Student: The target is the bacterial endoribonuclease YbeY: MSLSITKRTKKPLPRLSFESMKNKVLGKKYNLSLVFSGDTLMKRLNKKYRKKDYAPNVLSFPIDKEEGEIFISTSVAERESKKFAMSYKSFIGYLFIHGMLHLKGHRHGSKMNRMERELLKSFRLS

The starting minibinder is: GKPIEIYKVKGKDGSTAIAYRLSENTLLLKYKNKKTGYSAEEIVKNSGKKELKKLLKKYKKNKKVSPAKRAMLRILLRPYVPVYEL

Structure prediction before any mutation:
Amino acid sequence: MSLSITKRTKKPLPRLSFESMKNKVLGKKYNLSLVFSGDTLMKRLNKKYRKKDYAPNVLSFPIDKEEGEIFISTSVAERESKKFAMSYKSFIGYLFIHGMLHLKGHRHGSKMNRMERELLKSFRLS
Amino acid sequence: GKPIEIYKVKGKDGSTAIAYRLSENTLLLKYKNKKTGYSAEEIVKNSGKKELKKLLKKYKKNKKVSPAKRAMLRILLRPYVPVYEL
């Protein structure tokens, strides 16, 4: 199984086609670990690996060529979805797409923004 | 010197993996599964990025490798890769 989803939070996960989204962006051979967590784990990871003392909404680790990790804070995402004028479901989808594009080697810029918009539209999340 | 526990992780299948630092370049990885009684140990010499990636590739070929073993390798590799936020 090339997608592993771990839920470490009580907040319900939205009904998203995570495996279809992952296969579309990263391909079926890519091994992805997706973790939904709360603020404590996210803050710890951010401090250890980025030296920042806050809980981010998403962190992505490109472990190897076809192996990666994405961590999403459900609580941070819920709060910040309102700031982005997005539903919780759409914002989780956006964070997941964004994280996968980073795993693919994309960096912030107009190309990545276009890819995000196209993928969000493709999965009916915009 | 005395082994120092640096990471511990539990898998959904009840497996546990623990990493000990034995020396600057050597790790001891211990694996247990309380449900099956399985246990194993592995010494990783020259425990840098190259050897850890080699071990990860070895585990990827064996589909029966426990979730805790795979998770431990990812954790050990995190210091060697970039990390991205939103």

Tutor: All structures here are computer models, and their effects on binding are predicted, not measured.

Student: What does K10E+K53I+R74G+R78K do?

Tutor: It is predicted to diminish binding sharply, leaving no reliable pose. Binder Lys53, in helix 1, paired with target Asp64, while helix 2's Arg74 and Arg78 paired with target Glu69. Removing positive charge near these acids plausibly hurts. Position 10 had no stable contact.

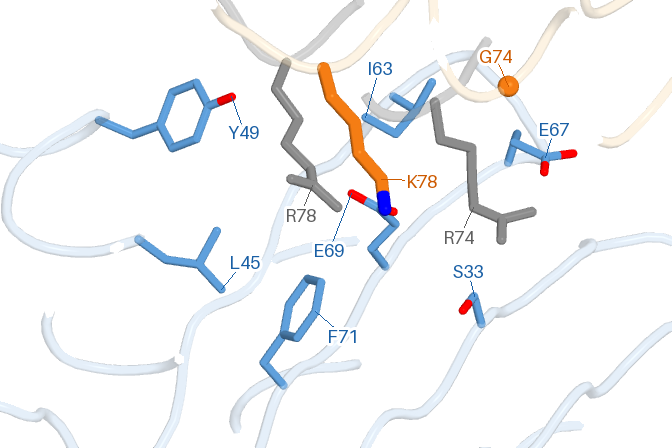
R78K and R74G overlaid on the earlier pose near target Tyr49, Glu67 and Glu69, with old side chains gray, new ones orange and target residues blue. These views use one predicted model apiece and draw its polar contacts as dashes; some don't hold up in repeat predictions, and the text doesn't count them.

Student: And L77Q+Y84Q?

Tutor: Predicted affinity decreases greatly, and placement becomes uncertain. Helix 2's Leu77 lay against target Ile63, and Tyr84, in the binder's tail, against target Pro62 and His102. Polar glutamines probably cover these surfaces poorly.

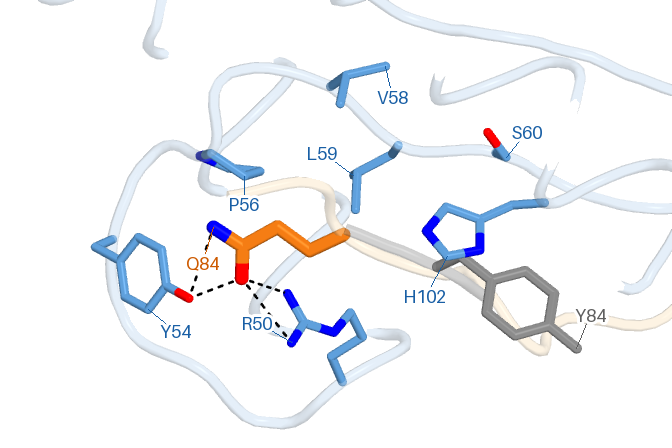
Y84Q near target Ser60 and His102.

Student: What about L56Y+R78N+P79V+E85Y?

Tutor: This is expected to hurt badly, with no dependable pose. Asparagine lacks the charge and reach of binder Arg78, which also rested on target Tyr49, Phe61 and Phe71. The other swaps alter residues touching target Glu67, Tyr49 and Arg50, so blame is unclear.

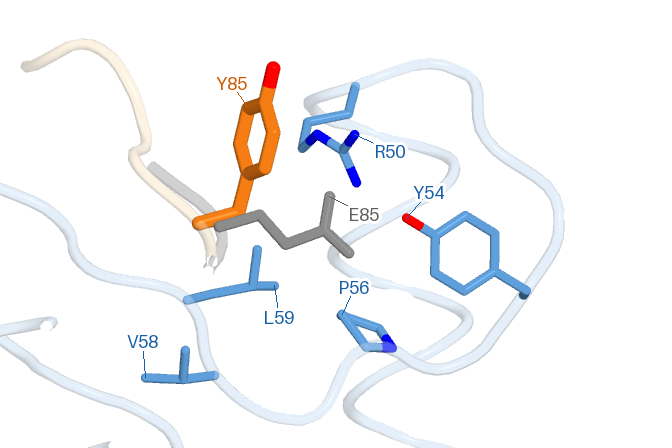
E85Y near target Arg50, Tyr54 and Pro56.

Student: How does V83H+E85H fare?

Tutor: Predicted affinity decreases steeply, and the binder finds no clear position. Its tail residue Val83 nestled among target Tyr49, Arg50, Leu59 and Phe61, where histidine may be too large and polar. Binder Glu85 also gives up the charge that paired with target Arg50.

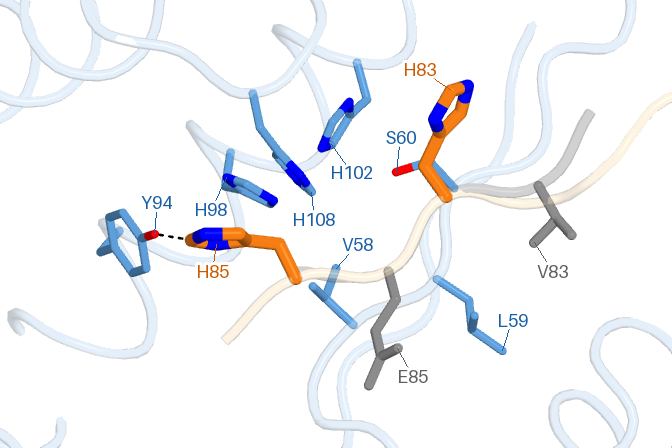
E85H and V83H near target Leu59, His98 and His102.

Student: And R74P+V83I?

Tutor: The pair is predicted to diminish binding greatly, without a trustworthy pose. Proline removes binder Arg74's salt bridges to target Glu67 and Glu69 and may distort helix 2, so isoleucine cannot be judged separately.

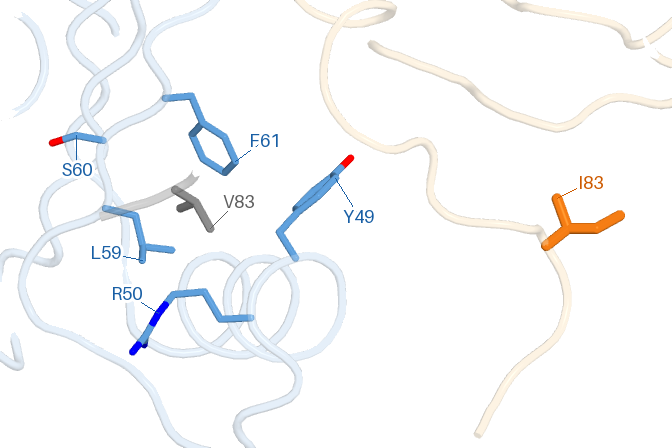
V83I overlaid on the earlier pose near target Tyr49, Leu59 and Phe61.

Student: What happens with K10A+K12Y+Y84L+L86S?

Tutor: It is expected to hurt considerably. Binder Leu84 keeps the backbone hydrogen bond to target Ser60 but loses target Pro62. At the binder's tip, Ser86 hydrogen-bonds to target Asn57 yet abandons target Tyr94 and Leu95, suggesting that nonpolar coverage matters. Binder loop position 12 also loses its bond to target Ile5's backbone.

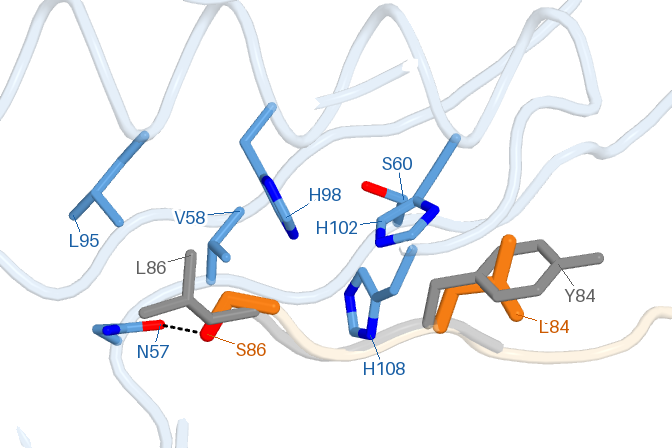
L86S and Y84L near target Asn57, Ser60, Leu95 and His102.

Student: And Y84F+E85K?

Tutor: Predicted affinity decreases sharply, with the pose unresolved. Phenylalanine keeps binder position 84's ring, while lysine puts positive charge where glutamate met target Arg50. Repulsion is plausible but unproven.

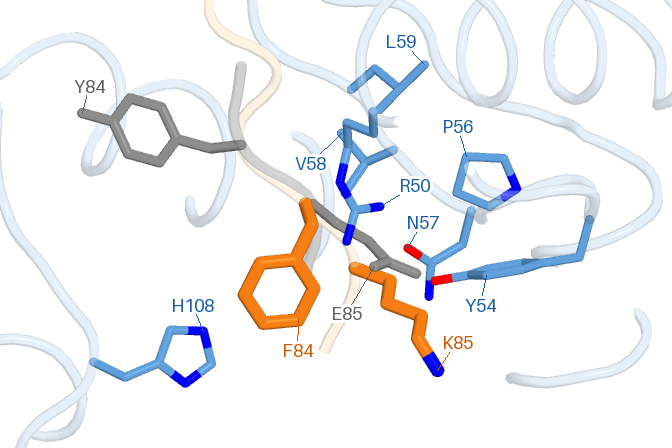
E85K and Y84F near target Arg50, Tyr54 and Val58.

Student: What of R70Y+V81F?

Tutor: This variant is expected to hurt substantially. In helix 2, binder Tyr70 trades a salt bridge to target Glu67 for a hydrogen bond. In the tail, Phe81 touches target Pro62 and Ile63 but loses valine's contact with target Phe61. Some packing by the binder's helices also disappears, so the ring may be too bulky.

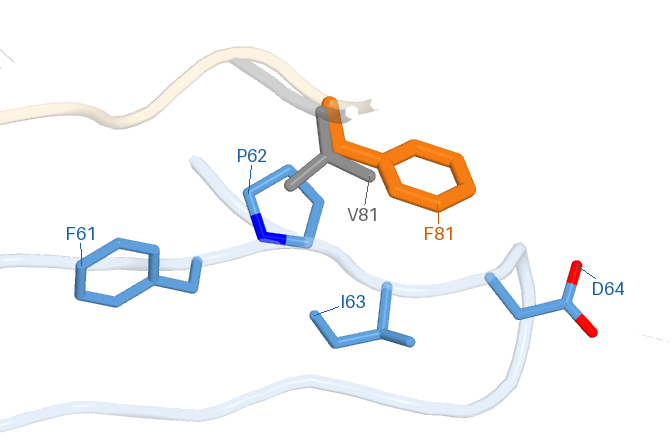
V81F near target Phe61, Pro62 and Ile63.

Student: How about K57Y+K60S+R74Y+R78L?

Tutor: It is predicted to diminish binding severely, and no convincing pose emerges. Both binder helices shed positive charges facing target Asp64, Glu67 and Glu69, probably spoiling their match to that acidic patch.

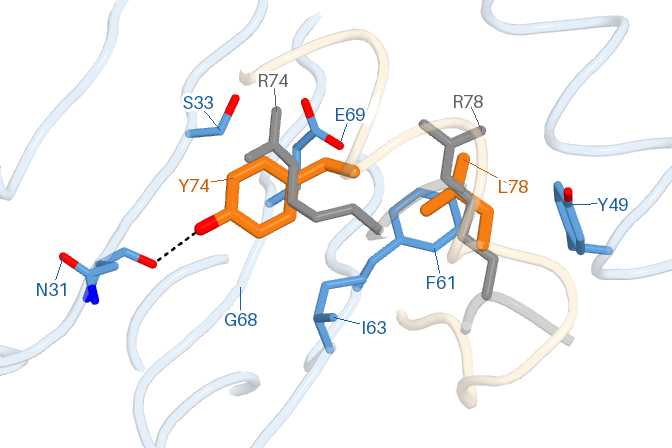
R74Y and R78L near target Tyr49, Phe61 and Glu69.

Student: And I75R+L86I?

Tutor: Predicted affinity decreases, though less drastically. Binder position 75, in helix 2, only grazes target Tyr49 either way. Binder Ile86 retains target Tyr94, Leu95 and His98 and gains a backbone hydrogen bond to target His108, but loses target Asn57. Leucine's shape may fit better.

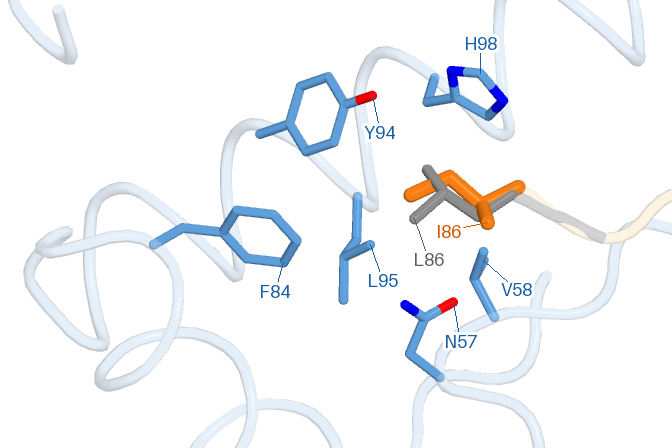
L86I near target Asn57, Tyr94, Leu95 and His98.

Student: What does Y7E+K60R do?

Tutor: It is predicted to boost binding and becomes the running best, replacing the starting design. In the binder's first strand, Glu7 turns a hydrogen bond with target Lys48 into a salt bridge. In helix 1, the longer Arg60 keeps the bridge to target Glu67 and also reaches target Asn31. Either swap could be responsible.

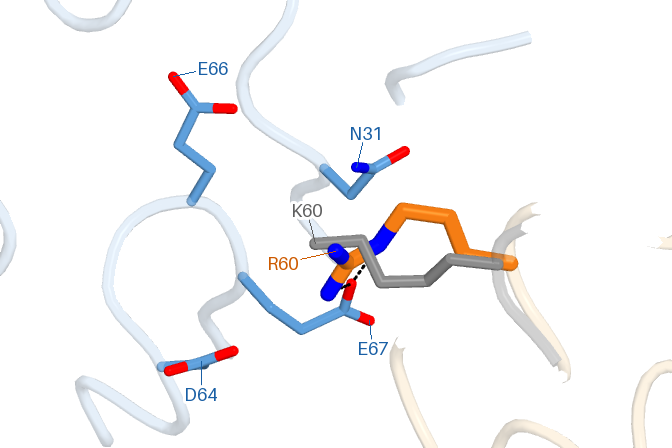
K60R near target Asn31 and Glu67.

Student: Building on that, E7R+R74K+Y84W+E85N?

Tutor: Predicted affinity decreases greatly. Binder Arg7 brings a like charge near target Lys48, Lys74 loses the bridge to target Glu69, Trp84 loses target Pro62, and Asn85 loses its bonds to target Arg50 and Tyr54. Their separate costs are unknown.

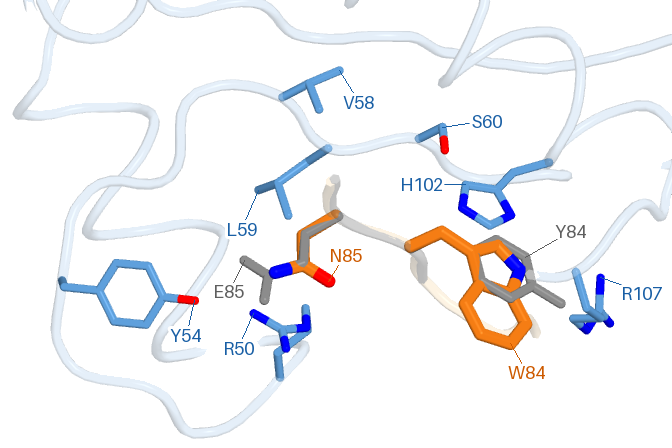
E85N and Y84W near target Arg50, Tyr54, His102 and Arg107.

Student: And E7K+E42V+K53L+R70F?

Tutor: These swaps are expected to help, and all carry forward into a new running best. Binder Leu53 still lies against target Asp64, while binder Lys57 takes over the salt bridge. Binder Lys7 and Phe70 lose their bridges, and strand position 42 has no stable contact either way. The contacts don't readily explain the gain, but those bridges appear dispensable.

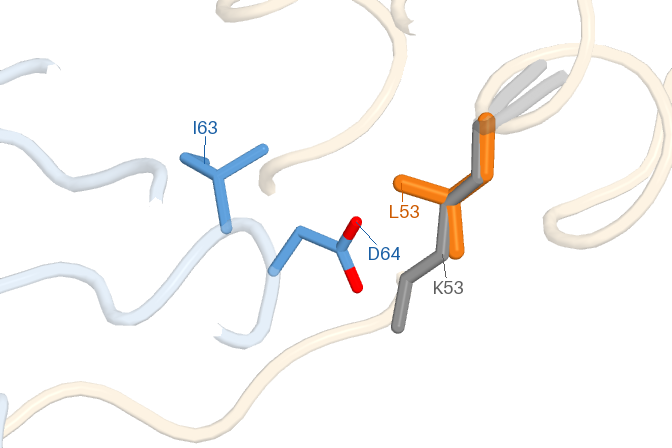
K53L near target Ile63 and Asp64.

Student: What about P79K+E85A?

Tutor: Predicted affinity is essentially unchanged, so the running best stands. Binder Lys79, in helix 2, only brushes target Tyr49, where proline packed. Binder Ala85 still touches target Arg50 but loses the salt bridge and the hydrogen bond to target Tyr54, while binder Leu86 gains target Phe84. Glutamate's charge therefore seems optional here.

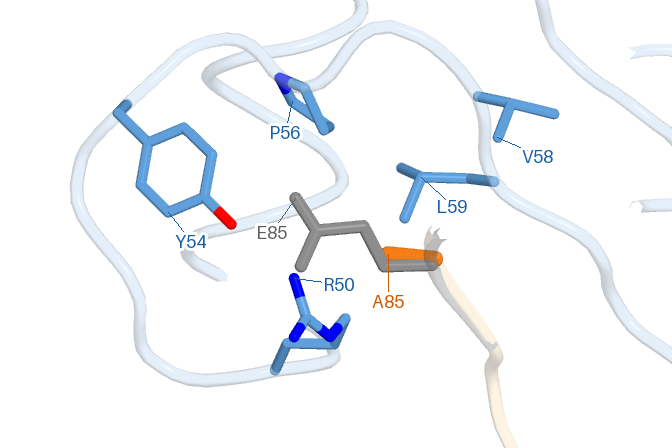
E85A near target Arg50, Tyr54 and Pro56.

Student: And L56F+R60Q+R78V+Y84V?

Tutor: The combination is expected to hurt badly and yields no credible pose. Binder positions 60 and 78 lose the charges that met target Glu67 and Glu69, and phenylalanine adds bulk beside Glu67. Valine also lacks binder Tyr84's ring and its hydrogen bond to target Arg107.

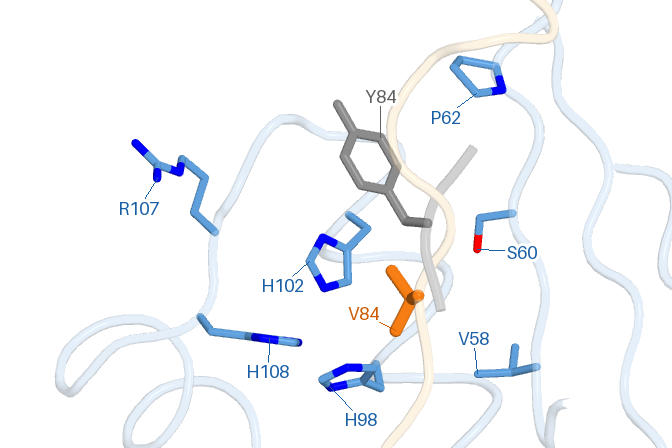
Y84V near target Pro62, His102 and Arg107.

Student: How does L53K+L56H+K57R+L86M fare?

Tutor: It is predicted to diminish binding strongly. Yet in helix 1, Lys53, His56 and Arg57 all bond to target Asp64, and binder Met86 retains leucine's partners. The contacts don't explain this loss, so extra polar bonds are no guarantee.

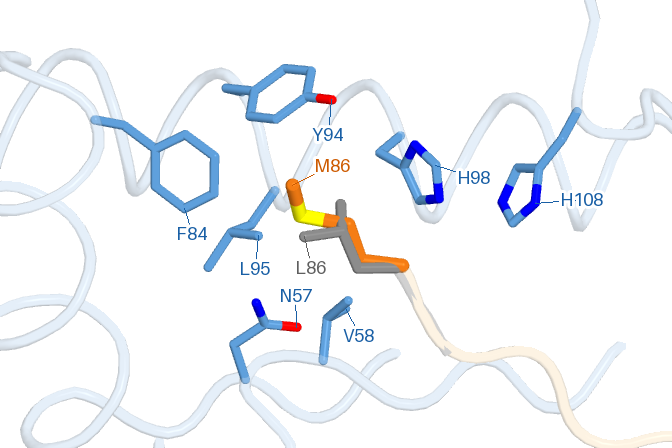
L86M near target Asn57, Tyr94, Leu95 and His98.

Student: And L77A+L86M?

Tutor: Predicted affinity decreases sharply, with no settled pose. Alanine probably cannot cover target Ile63 as binder Leu77 did, and flexible methionine may fit less snugly beside target Tyr94 and Leu95.

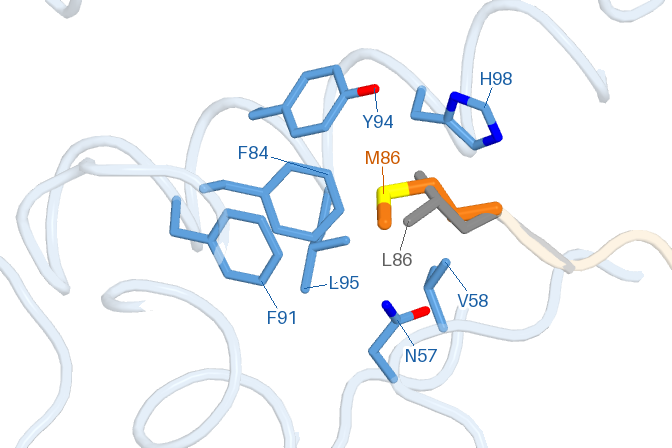
L86M near target Tyr94, Leu95 and His98.

Student: Which design comes out best overall?

Tutor: The one carrying Y7K+E42V+K53L+K60R+R70F, whose interface is confidently modelled and whose predicted affinity is far above the start's: GKPIEIKKVKGKDGSTAIAYRLSENTLLLKYKNKKTGYSAEVIVKNSGKKELLKLLKKYRKNKKVSPAKFAMLRILLRPYVPVYEL

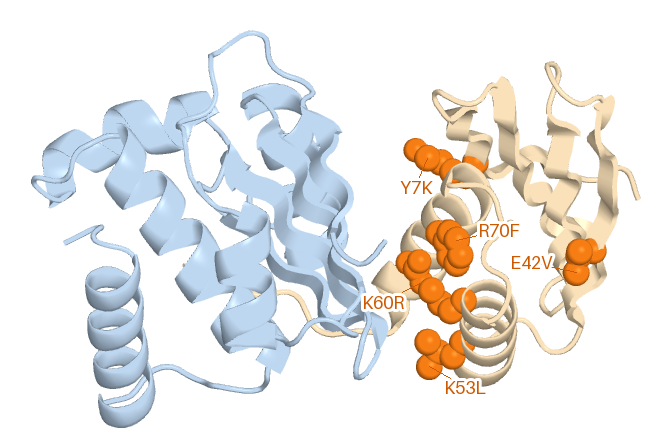
The final complex, with the target pale blue, the binder pale orange and side chains that differ from the start as orange spheres.

Student: So what does this target want?

Tutor: The predictions favor positive side chains on the binder's helices facing target Asp64, Glu67 and Glu69, namely Lys57, Arg60, Arg74 and Arg78, with binder Leu77 covering target Ile63.

They also favor a largely nonpolar tail. That means compact valines at binder positions 81 and 83 around target Phe61, Tyr84 against target Pro62 and His102 with its backbone bonded to target Ser60, and Leu86 beside target Tyr94, Leu95 and His98. Binder positions 7, 70, 79 and 85 allow some change.

Since swaps always come in groups, the cautions are inferences: avoid replacing binder Arg74, Arg78, Leu77, Tyr84 or Leu86, enlarging the tail's valines, or facing target Arg50 with a positive charge.